# Engineering a minibinder against an AsnC/Lrp ligand binding domain

An arginine on a helix beside an exposed β-strand is the landmark of this site on the target, a transcription regulator AsnC/Lrp ligand binding domain-containing protein. All structures and binding changes described here were computed, not measured.

Target sequence: MSLVYVLLNTEPSQMESVLNATKEIEGVEEAYMVYGIYDICVKIKTEFPQNLKGIVQKIRSLENVLYTLTLIVVEQPEIQENVKALNY

Starting minibinder, 91 residues: SEEEELEAAKEILIKEYNPVFAFEFNAAKTIEELEERAKEIKGVKQVPVGGPGKGALNKDSPYNISEEEYEREDKEQMEEFDRALKEALSQ

The two are predicted to dock like this:
Amino acid sequence: MSLVYVLLNTEPSQMESVLNATKEIEGVEEAYMVYGIYDICVKIKTEFPQNLKGIVQKIRSLENVLYTLTLIVVEQPEIQENVKALNY
Amino acid sequence: SEEEELEAAKEILIKEYNPVFAFEFNAAKTIEELEERAKEIKGVKQVPVGGPGKGALNKDSPYNISEEEYEREDKEQMEEFDRALKEALSQ
């Protein structure tokens, strides 16, 4: 299972339209409006990593998407001491 | 209260993780859900690839780039995405 996030900025008046369009793209698991530097976050999960490029390209080619930052989340083998974030 | 504990845990995780994941933590409605979301991204190396989208062609956008520039930038970003993904899967 591969995980990719696409953070994007939109034309200000078109945020809801872009949000709805991203949810219609196959492979998009979740999409949210967010606060901060970016406007929308799109979460993509797939068993077929070869499909990721096409999904990302579809998002980037939406008419009102101004900028994208794509984060590839690399799975790592279990490592020691990463539980401390939840132990606080 | 349980709501206060949840909000405190969110603040801790947002501070400890890359702030870009704040949306994942803020979406959690219970401590259990928060733990599940944190485990999904715990210990994960992120490889960022970014650049202008198609909306950057709009004359009203702050980017206002040409179609030729957009096509060049898009090709470069997708090549970088391919390399980053291949590297990620080989590890």

In the starting model, that arginine, target R60, met binder D74, Q77 and several backbone groups. The binder's strand paired with the target's, while its second and fourth helices covered hydrophobic patches. Each mutant was compared with the parent, the best design up to that point.

## The helical faces and the paired strand

The complex bearing binder edits Y63E and M78Q was predicted to be about as tight as the parent's. Loop residue 63 lost its packing against target L66 and Y67, while Q78, in the fourth helix, kept methionine's contacts and added a hydrogen bond to target K53. Loss and gain may have cancelled, and neither edit was kept.

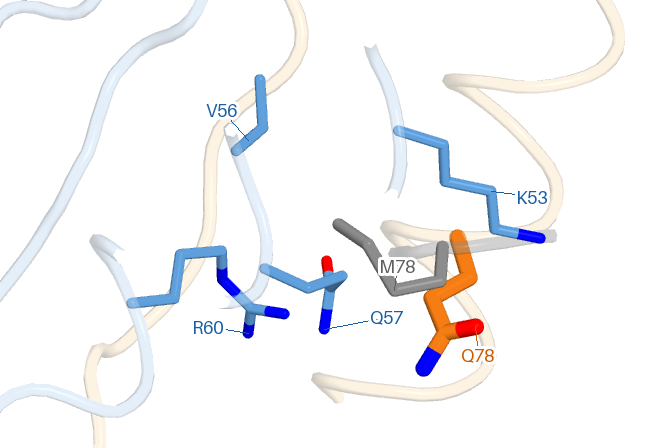
Binder M78Q near target K53 and Q57, with the old side chain gray, the new one orange and target residues blue. Here and below, any dashes link polar atoms that lie close in one sampled model; the discussion ignores those that don't recur across predictions.

When I12Y, F23Y and A38L were introduced, predicted binding was essentially unchanged, and the parent stayed. In the second helix, F23 had rested on target Y5, L7, Y32, V34 and C41; tyrosine retained only Y32. New packing of binder Y12 against target L86 and Y88 may have compensated, whereas binder L38 only grazed target V83.

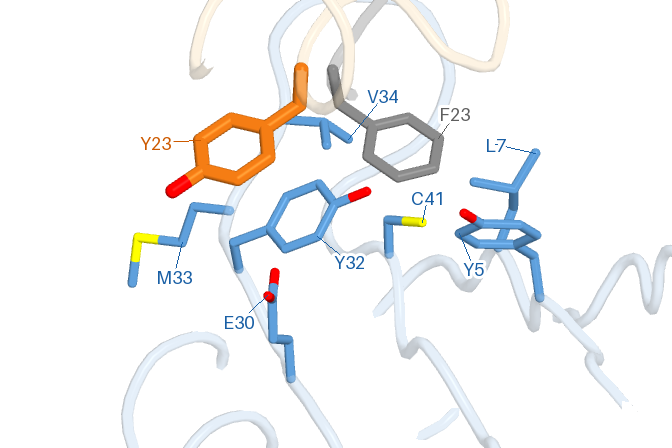
Binder F23Y with target Y5, L7, Y32, V34 and C41.

Swapped into the parent, V49I, Q77R and D82N did not appreciably alter modelled binding and were dropped. Strand residue 49 kept its backbone bond to target T70. In the fourth helix, residue 77 lost its hydrogen bond to target R60, and residue 82 its salt bridge to target K53. New hydrogen bonds elsewhere possibly offset these losses.

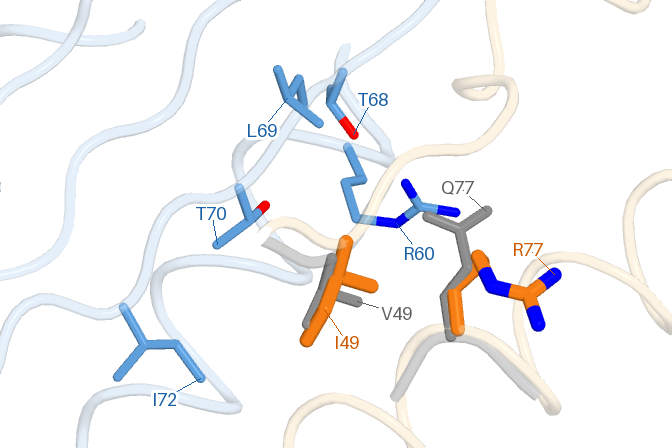
Binder V49I and Q77R with target R60, T68 and T70.

With E35K and V44K in place, the binder was expected to bind better, and this mutant became the parent. At the start of the strand, V44 had lain against target V73 and V74. Lysine still covered V73 and formed a salt bridge with target E75. Residue 35 made no lasting contact in either form, so the bridge was an attractive explanation, although binder R37 also gained one with target E30.

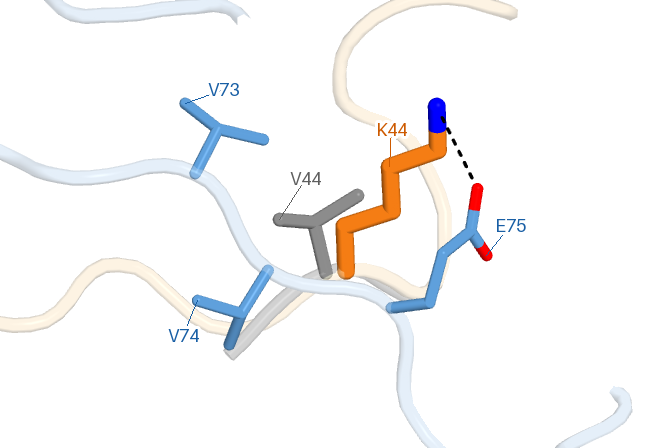
Binder V44K beside target V73, V74 and E75.

The complex bearing F23Y, P48D and L89F was predicted to be looser than the parent's. Residue 23 exchanged target Y5 and Y32 for L7 and Y38. Binder D48 placed a charge against target L71, which proline had only brushed, and F89 added target S2 to the existing P49 contact. Polar groups on hydrophobic surfaces may have been costly.

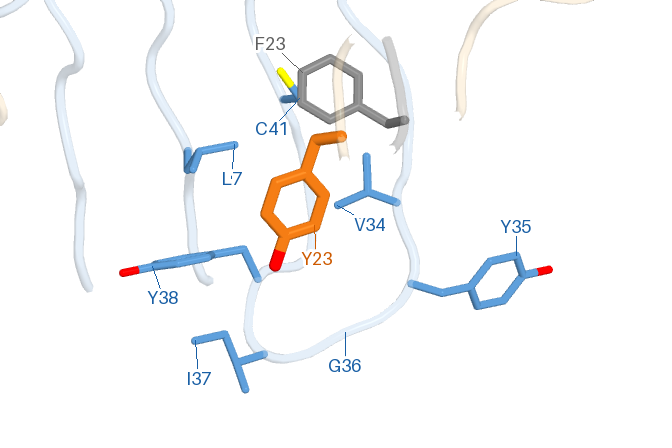
Binder F23Y near target L7, V34, Y38 and C41, with the old binder laid onto the new pose.

## Around target R60

When G50Y and G53Q were introduced, computed binding was greatly weakened. Y50 packed against target L69, which glycine had scarcely touched. In the following loop, Q53 leaned on target Y67 but lost the backbone bond to L66, and backbone bonds from binder residues 51, 52 and 54 to target R60 disappeared. The larger side chains probably distorted this close-fitting segment.

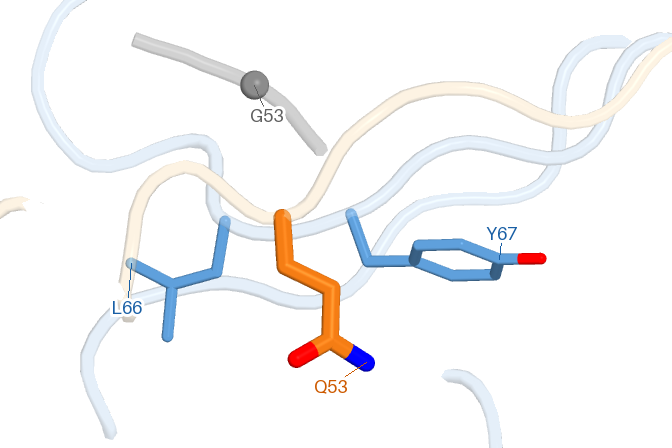
Binder G53Q near target L66 and Y67, with the old binder laid onto the new pose.

Swapped into the parent, K44V and Q77G impaired predicted binding. Valine gave up the salt bridge to target E75, and glycine removed hydrogen bonds to target R60 and T68. Either loss could have mattered, as could glycine's tendency to destabilize helices.

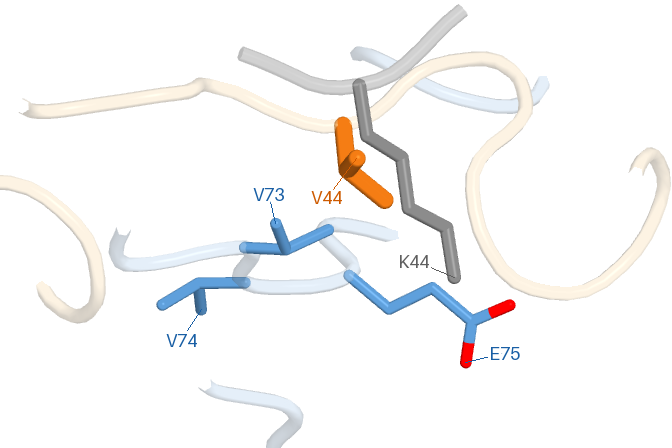
Binder K44V beside target V73, V74 and E75.

With D74N and L89A in the fourth helix, the binder was expected to bind worse. Asparagine reduced the salt bridge with target R60 to a hydrogen bond, and alanine no longer reached target P49. The costs of lost charge and lost packing could not be separated.

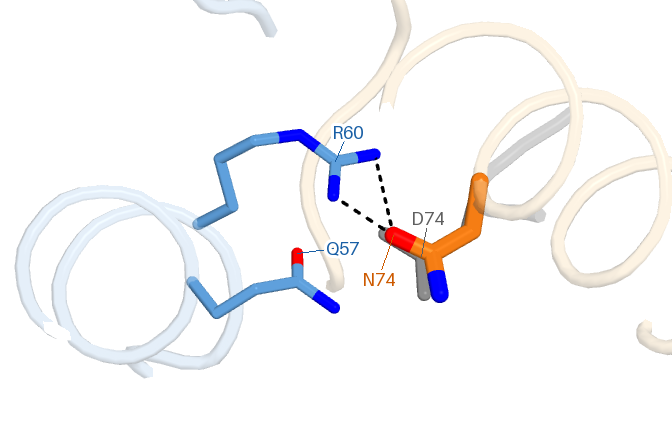
Binder D74N near target Q57 and R60.

The complex bearing P48A, G50D and K54H was predicted to be tighter, and all three edits were carried forward. Unlike glycine, D50 hydrogen-bonded to target Y67 and packed against Y67 and L69. Binder A48 remained marginal to the interface, and H54 preserved lysine's backbone bonds to target R60 and V65. Aspartate supplied the clearest new contacts, though removing proline may also have eased the strand.

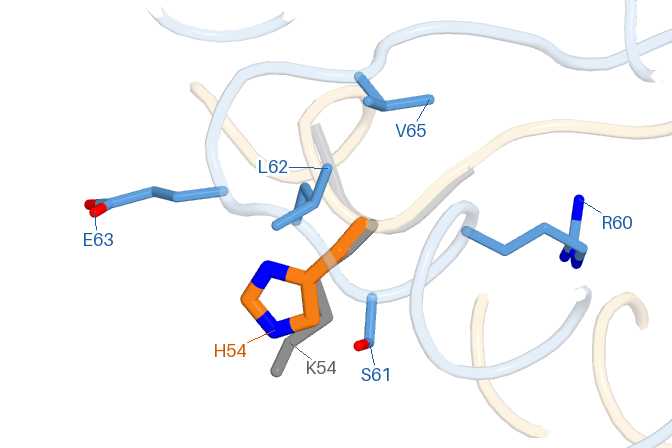
Binder K54H with target R60, S61 and V65.

When Q46Y, G53V and A56V were introduced, modelled binding fell sharply. Residue 46 still lay against target L71, and residue 56 lost only glancing contacts. V53 kept its backbone bond to target L66, but neighboring binder H54 lost its bonds to target R60 and V65. A branched residue replacing glycine may have strained the loop.

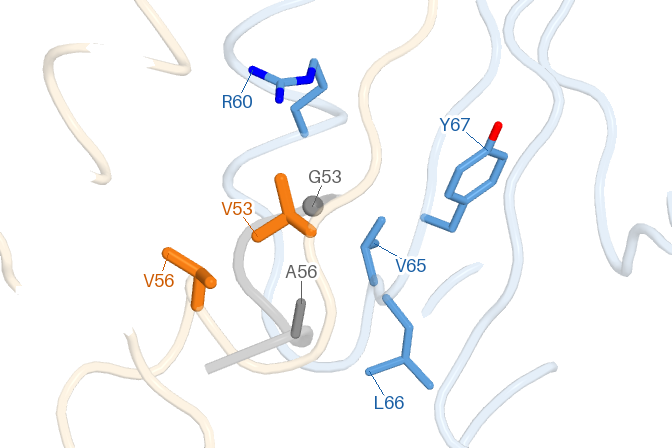
Binder G53V and A56V with target R60, V65, L66 and Y67.

Swapped into the parent, the reversions K44V, D50G and H54K weakened predicted binding. The salt bridge to target E75 and the hydrogen bond to target Y67 vanished, while residue 54 kept its contacts. This supported the value of those polar interactions without isolating either.

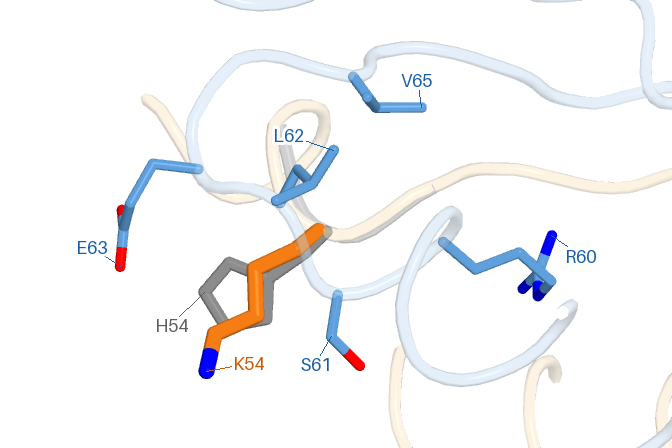
Binder H54K with target R60, S61 and V65.

## The strand and its flanks

With A27D and G43Y in place, the binder was expected to bind less well. A27, in the second helix, had sat against target Y32, and aspartate lost that contact. Y43 reached target I79, where glycine had skimmed Q76. A charge may have suited the aromatic surface poorly, or the loop may have needed glycine's flexibility.

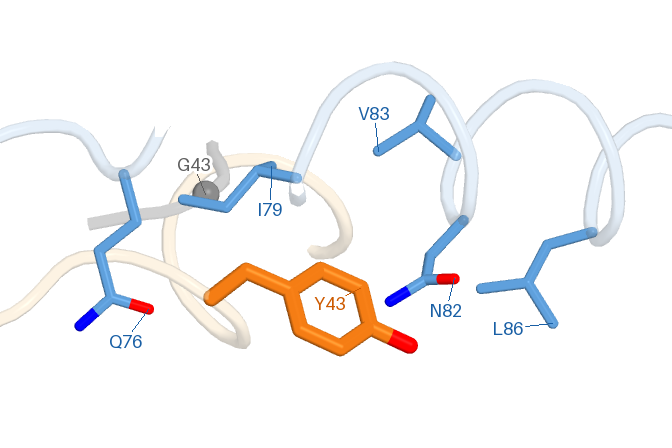
Binder G43Y near target Q76 and I79.

The complex bearing Y63G and M78Y was computed to be looser than the parent's. Residue 63 again left target L66 and Y67, while Y78 hydrogen-bonded to target K53 but lost Q57. Because removing binder Y63 had been tolerated alongside M78Q, a floppier loop or the bulk at 78 may have made the difference.

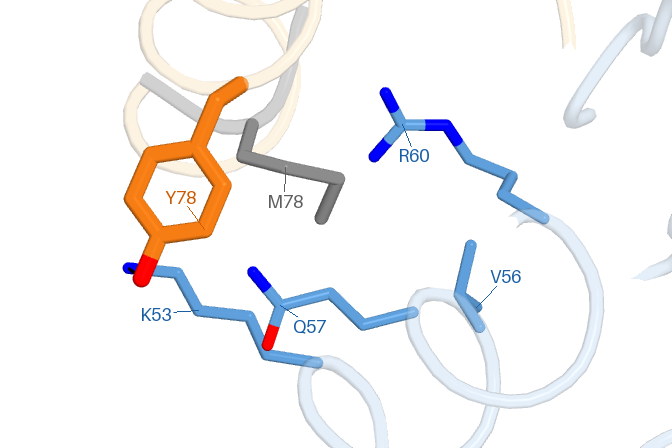
Binder M78Y near target K53, V56 and Q57.

When K44R and A84L were introduced, predicted binding improved, giving a new parent. Arginine maintained the contact with target V73 and the bridge to E75, and L84, like alanine, only brushed target I72. These contacts did not explain the gain. Closer packing elsewhere may have contributed, since binder V47 and L85 now met target I72, and binder M78 met target V56.

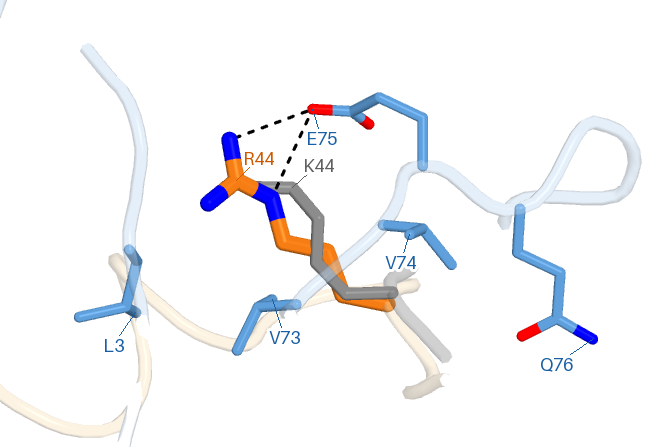
Binder K44R beside target V73, V74 and E75.

Swapped into the parent, I12L and G53S impaired modelled binding. Residue 12 had no stable target contact before or after. S53 added hydrogen bonds to the target backbone, but binder H54 and G55 lost theirs to target V65 and E63, respectively. Even a small side chain at 53 apparently disturbed its neighbors.

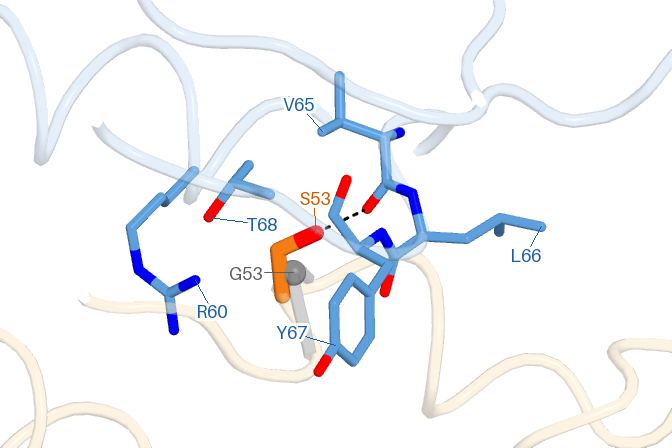
Binder G53S with target R60, V65, L66 and Y67.

With K45I and V49L in place, the binder was expected to bind far worse. These strand residues lost their backbone bonds to target V74 and T70, leaving only faint contacts. The strand pairing seemed to have slipped, though neither edit alone could be blamed.

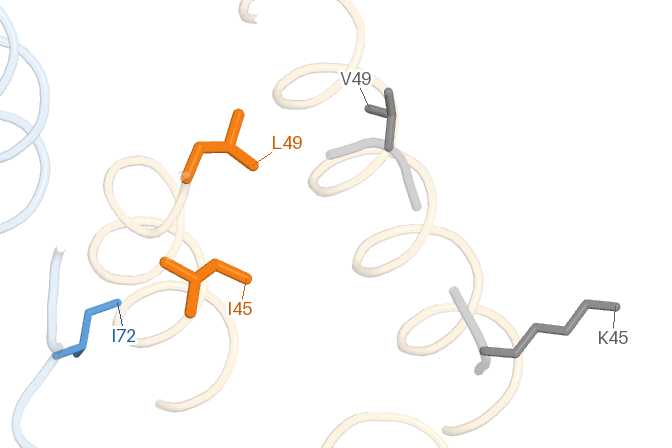
Binder K45I and V49L near target I72, with the old binder laid onto the new pose.

## The whole interface

The best design was the mutant that introduced K44R and A84L. It differed from the start by E35K, V44R, P48A, G50D, K54H and A84L, and was predicted to bind far better.

Final sequence: SEEEELEAAKEILIKEYNPVFAFEFNAAKTIEELKERAKEIKGRKQVAVDGPGHGALNKDSPYNISEEEYEREDKEQMEEFDRLLKEALSQ

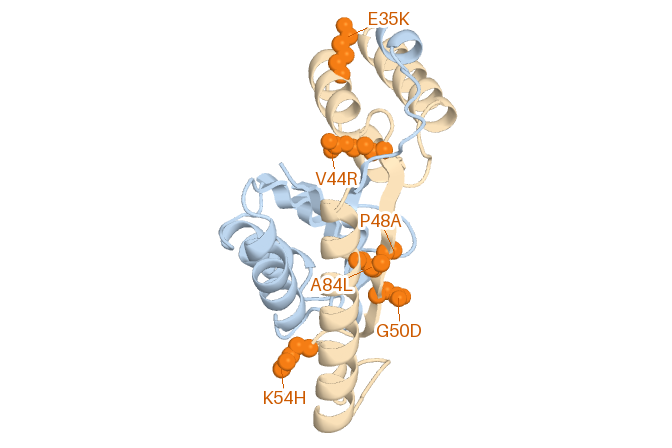
The final complex, with the target pale blue, the binder pale orange and side chains that differ from the start as orange spheres.

The predictions favored a binder strand paired through K45, V47, V49 and G51 with target V74, I72, T70 and T68. Along it, the better designs carried a long positive side chain at 44 for target E75 and aspartate at 50 for target Y67. They retained acidic D74 and polar Q77 around target R60, F23 on the target's hydrophobic sheet, and nonpolar M78, F81, L85 and L89 along the fourth helix.

Because edits came in groups, these preferences remained inferences. The predictions argued most clearly against disturbing the strand pairing or replacing binder G53: every mutant with a side chain there lost nearby backbone bonds and fared worse, even when it added contacts of its own.